User: The starting design is a nanobody with this sequence: QLQLVESGGGLVQAGGSMRLSCAASGSITGLVMGWHRQAPGKQRELVAAILGSTTLYDDSVKGRFTISRDNTKNTVYLQMNSLKVEDTAVYYCARSVLENRETKAYWGQGTQVTVSS

Its target is a bacterial CoA-binding domain-containing protein: MLNIQKYTDYRKLLQGITTIAIVGLSPKEARPSNMVARYLMEAGYRILPVNPGQSTILGLKCYPRLTEIAEQVDVVTIFRRSEEVYPIAEDAVRIGAKAIWMQQGIVHPEAALFAEKHGLEVIMDRCIKVEHMRIVATL

A model of the two together, with the target as the first chain:
């Protein structure tokens, strides 16, 4: 259990999951959150958008908050400023997610420790799209 | 089982261009398609990969090589410009998916690219 940020650690996580909630998914196609969502959909993942200002994104039901999702969520992917992460980590624990994944530029060590204490895997400061593609391309 | 057939390799002078093709026997939608190469005495290395509109390149080829795909023809291309002697290798097309039930990478037979000075 040395470094969960290592390339090999991400492979096992990404192989074992089906459903990814994306907190801060924008409806704008040029935004990184939208590009990541489209990539993950093409890669075969079920995407659950979370954005309080939207009812539908990418033709999918959009949830105003994580805790309104009734189905299993495997990974909570976070596109929010670092200082906004902690409540999202709390919600991810509450809904029984397996992992939280903070996108590039997003780091919150206290939220990471909290989530890890409750059994979640935590990835910080990494783009899930880039890491997925790198892993699959080098199998 | 998906079959991959590479073509387009051969001999080219340094500074020249060449286009490789990889014809797949079935749909490539949803698959990470890629080009790898293996130079004599070296490990096989990733050159470029594509899924949807997303591409990834090794630093050594960035700006010179372009990966693309045509889903209607189930074909992936590698356009190689400004070729260098160091690009000499066998180039392999690969497909990969990362799912609970399908964790395999599948390779074509390869096509030789030789860059002469």
């Amino acid at each position: 259990m040395l470094n969960i940020q290592k390339y090999t650690d991400y492979r096992k996580l990404l192989q074992g999951i089906t459903t990814i909630a994306i907190v801060g998914l924008s409806p704008k196609e040029a935004r990184p959150s939208n590009m990541v969502a489209r990539y993950l959909m093409e890669a075969g993942y079920r995407i659950l958008p979370v954005n309080p200002g939207q009812s539908t994104i990418l033709g999918l039901k959009c949830y105003p908050r994580l805790t309104e999702i009734a189905e299993q969520v495997d990974v909570v992917t976070i596109f929010r400023r670092s200082e906004e992460v902690y409540p999202i980590a709390e919600d991810a624990v509450r809904i029984g997610a397996k992992a939280i994944w903070m996108q590039q530029g997003i780091v919150h060590p206290e939220a990471a420790l909290f989530a890890e204490k409750h059994g979640l895997e935590v990835i910080m400061d990494r783009c899930i799209k880039v890491e997925h593609m790198r892993i699959v391309a080098t199998l | 089982q998906l079959q991959l057939v590479e073509s387009g390799g051969g001999l080219v002078q340094a500074g020249g261009s060449m286009r490789l093709s990889c014809a797949a026997s079935g749909s490539i939608t949803g698959l990470v398609m890629g080009w790898h190469r293996q130079a004599p005495g070296k490990q096989r290395e990733l050159v470029a990969a594509i899924l949807g509109s997303t591409t990834l390149y090794d630093d050594s080829v960035k700006g010179r090589f372009t990966i693309s795909r045509d889903n209607t023809k189930n074909t992936v291309y590698l356009q190689m410009n400004s070729l260098k002697v160091e690009d000499t290798a066998v180039y392999y097309c690969a497909r990969s998916v990362l799912e609970n039930r399908e964790t395999k990478a599948y390779w074509g037979q390869g096509t030789q690219v030789t860059v002469s000075s």

How does the binder sit?

Reply: All structures and outcomes here are predicted, and none is measured. Numbering is sequential along each chain.

The binder lies against a mostly helical surface. In CDR2, Leu51 rests on target Tyr39, Glu42 and Ala43, Thr54 on target Tyr39, Lys129 and Met133, and Leu56 on target Met133 and Arg134. CDR1's Val32 covers target Val136 and Ala137. In CDR3, Leu98 nestles against target Leu14, Gln15 and Val136, while Ser96 hydrogen-bonds to that valine's backbone. From the framework, His36 hydrogen-bonds to target Ala137's backbone, Leu46 meets target Ala137 and Thr138, and Arg69 forms a salt bridge with target Glu42.

Each step is compared with the reference, the best design so far.

User: True or false: arginine in place of Gly30 would outperform the starting design.

Reply: False, the two are predicted to tie. This CDR1 glycine only grazes target Glu42. Arginine also brushes target Met41 and Gly44, but forms no salt bridge with the glutamate. Gly30 stays.

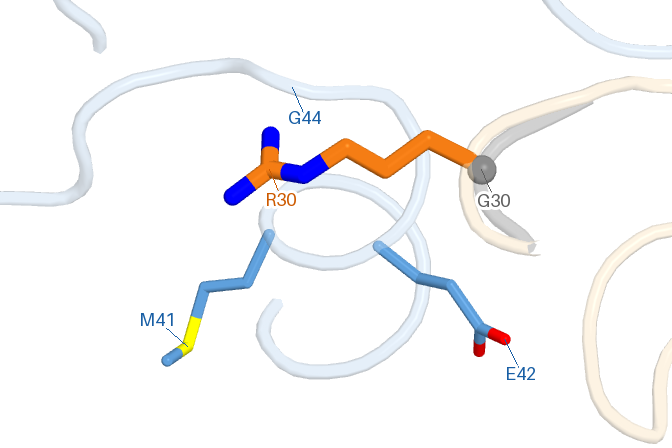
Arginine in place of Gly30 near target Met41, Glu42 and Gly44, with the old residue gray, the new orange and the target blue. Throughout, dashed lines are the polar contacts of just the one model drawn; the text goes by what most predictions agree on, which may be fewer bonds.

User: Which way does affinity move with arginine in place of Asn100?

Reply: Upward, in the prediction. In CDR3, asparagine skims target Gln15 and Gly16, whereas arginine makes a backbone hydrogen bond with Gln15, which may anchor the loop. Arg100 joins the reference.

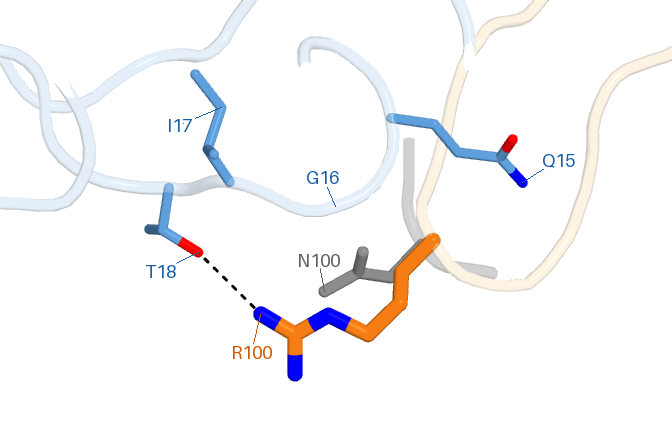
Arginine in place of Asn100, with target Gln15 through Thr18.

User: Does tyrosine in place of Leu56 bind more tightly than the reference?

Reply: No, predicted binding is weaker. Leucine fits against target Met133 and Arg134, while tyrosine keeps only a glancing contact with Met133. The rigid ring probably suits this surface less well, and Leu56 stays.

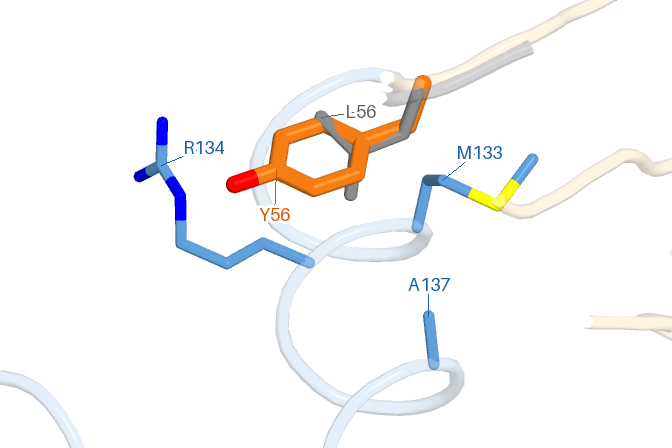
Tyrosine in place of Leu56, with target Met133, Arg134 and Ala137.

User: Is binding tighter or looser with serine in place of both Thr54 and Lys104?

Reply: Tighter, as modelled, and both are carried forward. Of threonine's partners, Ser54 keeps target Tyr39 but not Lys129 or Met133. Binder position 104, in CDR3, grazes target Leu139 either way. These contacts do not explain the gain, and neither substitution can be credited alone.

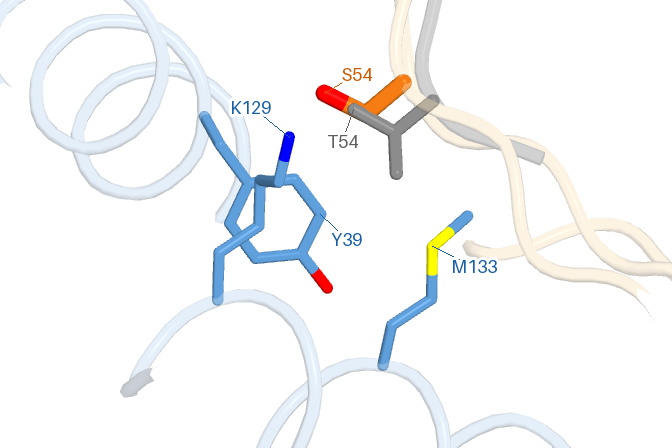
Serine in place of Thr54, with target Tyr39, Lys129 and Met133.

User: True or false: valine in place of Thr55, with leucine in place of Glu102, would beat the reference.

Reply: False, the pair is predicted to do far worse. Val55 loses threonine's faint contact with target Met133. Where Glu102 only brushes target Gln15, Leu102 lies against it and target His132, Ile135, Val136 and Leu139.

Elsewhere, binder Ser54 trades target Tyr39 for a hydrogen bond to Lys129, and binder Leu98 trades target Leu14 for Glu42. Target Ala43 loses binder Leu51 and gains a backbone bond with Arg100. New hydrophobic contact may come at the expense of the existing fit. Neither substitution is kept.

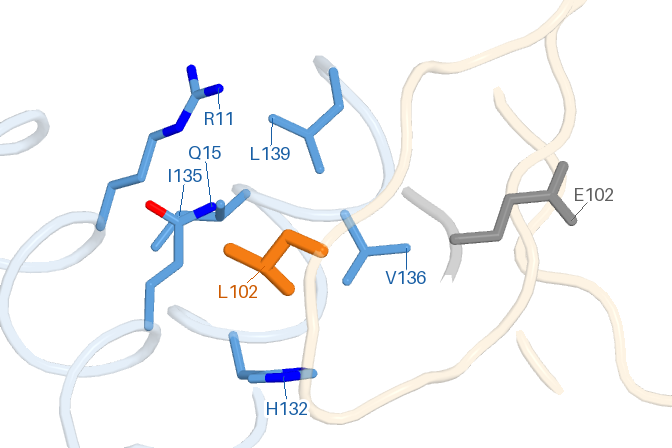
Leucine in place of Glu102, the old binder overlaid on the new pose, with target residues including Gln15, His132 and Ile135.

User: Where does affinity go with asparagine back in place of Arg100?

Reply: Computed affinity falls. In the current reference, arginine hydrogen-bonds to target Thr18 and the backbone of Gly16. The shorter asparagine merely skims target Gln15 and Gly16, and binder Glu99 and Thr103 lose their hydrogen bonds to Gln15. Arginine's reach seems to support its neighbors too, and it stays.

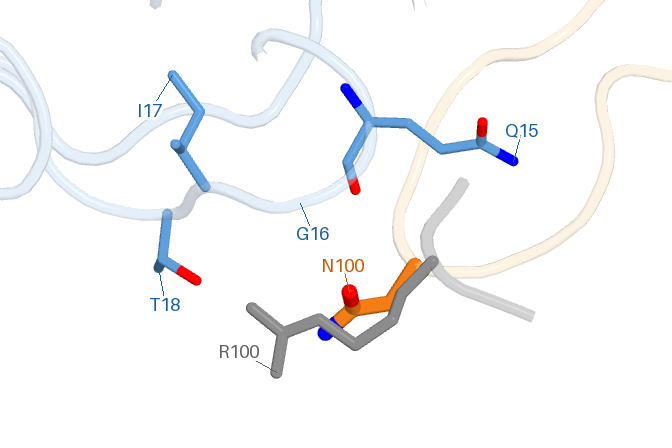
Asparagine in place of Arg100, with target Gln15 through Thr18.

User: Does arginine in place of Leu98 tighten binding?

Reply: No, predicted binding is far weaker. Leucine sits against target Leu14, Gln15 and Val136, but arginine finds no lasting partner. Hydrogen bonds from binder Ser96 to target Val136 and binder Glu99 to target Gln15 also vanish. This largely nonpolar patch probably accommodates a charge poorly. Leu98 stays.

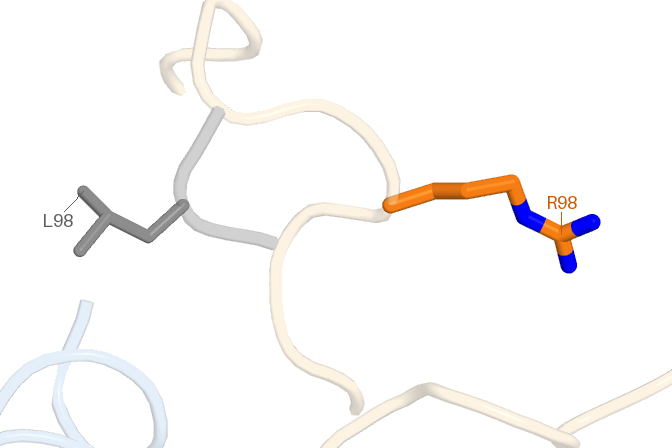
Arginine in place of Leu98, the old binder overlaid on the new pose, with no target residue near enough to draw.

User: Does leucine in place of Gly30 make binding tighter or looser?

Reply: Much looser, by prediction, so glycine stays. Both residues only graze target Glu42, leaving the loss unexplained. Size alone is an unlikely cause, since arginine is tolerated here.

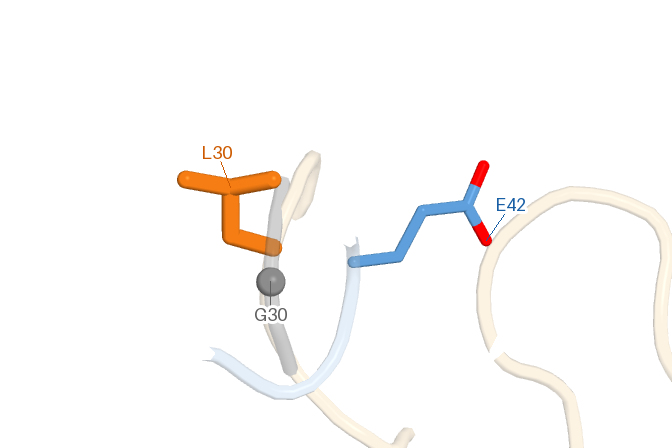
Leucine in place of Gly30, with target Glu42.

User: True or false: isoleucine in place of Val32, plus phenylalanine in place of Leu51, would improve on the reference.

Reply: False, the pair is expected to underperform. Ile32 keeps target Val136 but exchanges Ala137 for Met133. Phe51 keeps target Tyr39 but exchanges Glu42 and Ala43 for Met133. The pose shifts: binder Leu98 moves from target Leu14 and Gln15 to Tyr39 and Glu42, and binder Ser54 leaves target Tyr39 to hydrogen-bond with Lys129. Added bulk may displace the binder, though this step cannot separate the substitutions. Both are dropped.

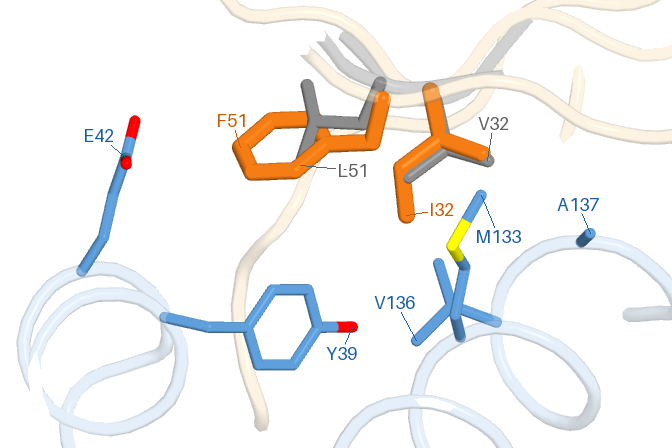
Phenylalanine in place of Leu51 and isoleucine in place of Val32, the old binder overlaid on the new pose, with target Tyr39, Glu42, Met133, Val136 and Ala137.

User: How does affinity move with histidine in place of Leu98?

Reply: Sharply downward, in the prediction. Histidine retains leucine's partners and adds a hydrogen bond to target His132, but binder Glu99 loses its backbone bond to target Gln15. A polar ring seems a poor replacement for an aliphatic chain here, even with an extra bond. Leucine remains.

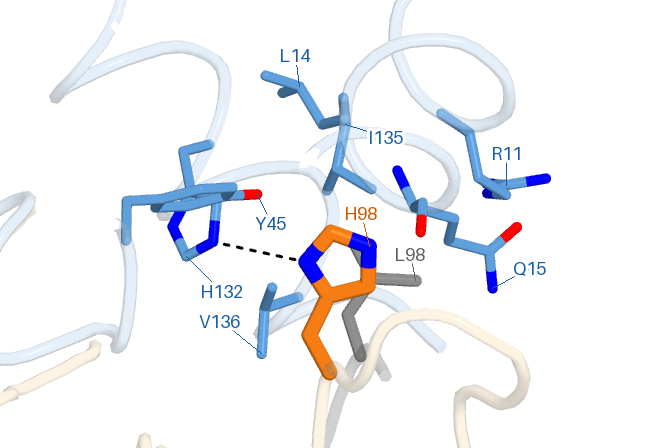
Histidine in place of Leu98, with target residues including Leu14, Gln15, His132 and Val136.

User: On the current reference, does tyrosine in place of Leu56 bind more tightly?

Reply: No, modelled binding is again weaker. Tyrosine now rests against target Met133 but still lacks leucine's contact with Arg134, suggesting that this contact matters. Leu56 is retained.

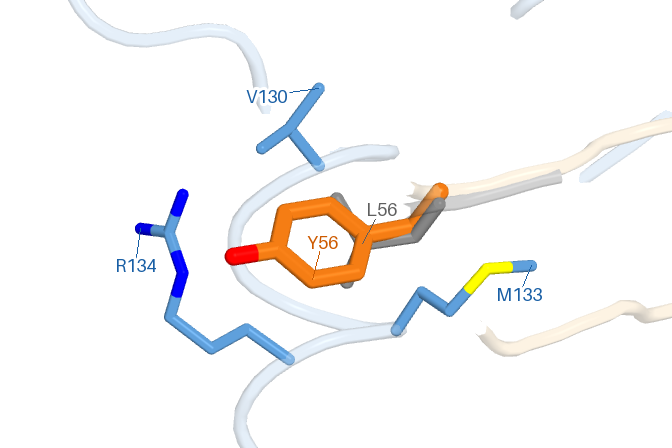
Tyrosine in place of Leu56, with target Val130, Met133 and Arg134.

User: Is binding tighter or looser with only valine in place of Thr55?

Reply: Neither, it is predicted to be about the same, and Thr55 stays. The similarly shaped residues both touch target Met133 lightly. This points to Leu102, alone or in combination, as the source of the large loss when the two are paired.

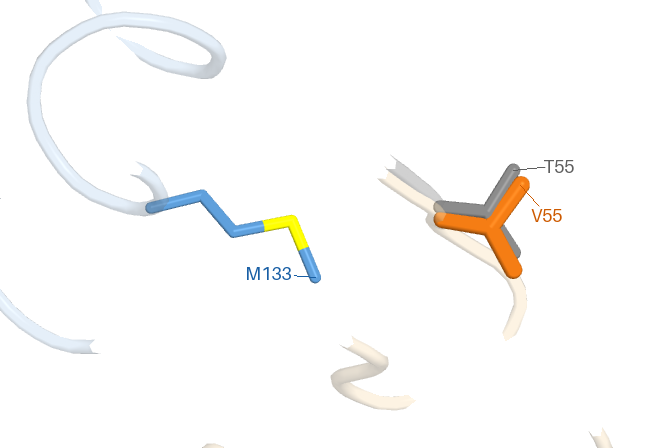
Valine in place of Thr55, with target Met133.

User: True or false: threonine in place of Glu99 would outperform the reference.

Reply: True, as predicted, and Thr99 is carried forward. Both residues make a backbone hydrogen bond with target Gln15. The only new feature is binder Arg100 approaching target Lys98, normally an unfavorable pairing of like charges, so the contacts do not account for the improvement.

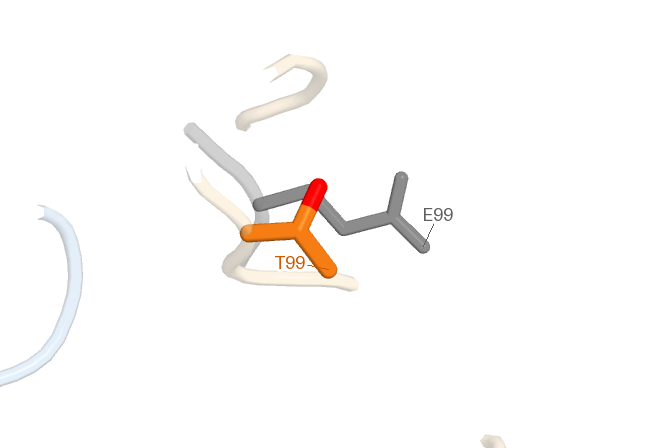
Threonine in place of Glu99, with no target residue near enough to draw.

User: Which direction does affinity take with glycine in place of Leu98?

Reply: Predicted affinity drops steeply. Glycine gives up target Leu14 and Gln15 and scarcely reaches Val136. Binder Thr99 picks up target His132 and a bond to Ala43's backbone, while binder Arg100 loses its bond to target Gly16 and moves away from target Lys98. The loop apparently rearranges without its hydrophobic anchor, and Leu98 stays.

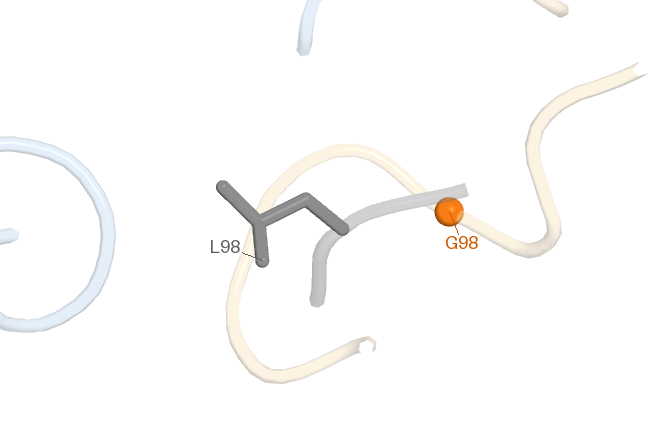
Glycine in place of Leu98, the old binder overlaid on the new pose, with no target residue within drawing range.

User: Does lysine in place of Gly30, with valine in place of Asp58, tighten binding?

Reply: No, computed binding is essentially unchanged. Lysine, like glycine, only brushes target Glu42, and binder position 58 in CDR2 has no persistent contact either way. The reference stands.

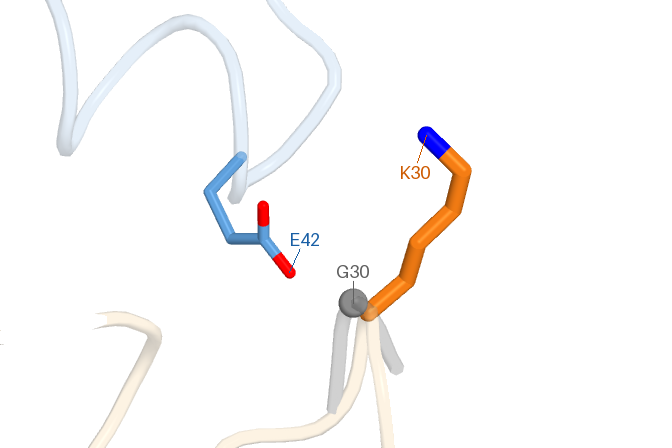
Lysine in place of Gly30, with target Glu42.

User: Is binding tighter or looser with arginine in place of Asp58?

Reply: Neither, it is expected to bind about as well. Neither residue engages the target steadily, which probably explains why reversing the charge matters little. Asp58 stays.

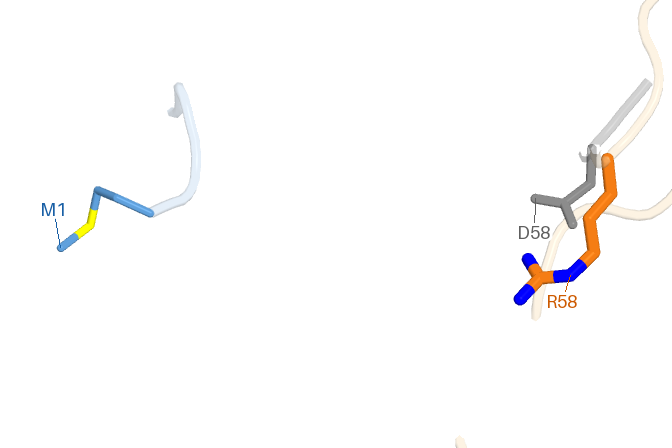
Arginine in place of Asp58, with target Met1.

User: Which design ranks best overall, and what does this target want?

Reply: The best carries Ser54, Thr99, Arg100 and Ser104: QLQLVESGGGLVQAGGSMRLSCAASGSITGLVMGWHRQAPGKQRELVAAILGSSTLYDDSVKGRFTISRDNTKNTVYLQMNSLKVEDTAVYYCARSVLTRRETSAYWGQGTQVTVSS

It is predicted to bind far better than the start, with a confidently modelled interface.

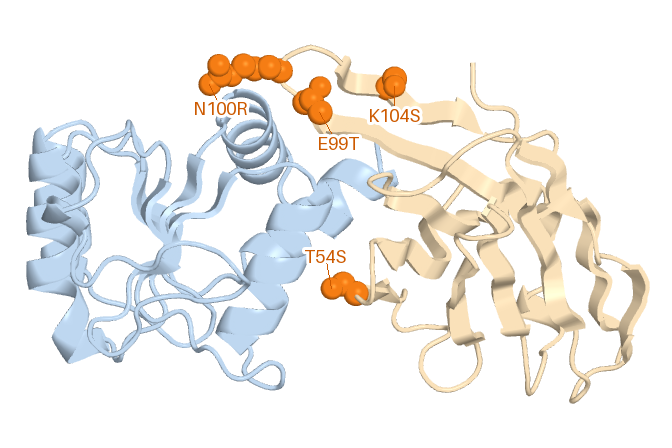
The final complex, with the target pale blue, the binder pale orange and side chains that differ from the start as orange spheres.

The predictions favor an aliphatic core on the binder. Leu98 against target Leu14, Gln15 and Val136 is the clearest requirement, alongside Leu56 on target Met133 and Arg134. Val32 and Leu51 do better than the bulkier pair tried.

Around that core, they favor hydrogen bonding, especially a long donor, Arg100, reaching target Gly16 and Thr18. Binder Thr99 and Thr103 bond with target Gln15. The small Ser54, which meets target Tyr39 and Lys129 in the final model, is favored together with Ser104. Binder His36, Leu46, Arg69 and Ser96 keep their starting contacts, though no step tests them.

The predictions argue against arginine, histidine or glycine at binder position 98, tyrosine at 56, leucine at 30 and probably leucine at 102. Positive charge at 30 or 58 and valine at 55 offer no clear gain, and new contacts are no sure benefit when they displace existing ones.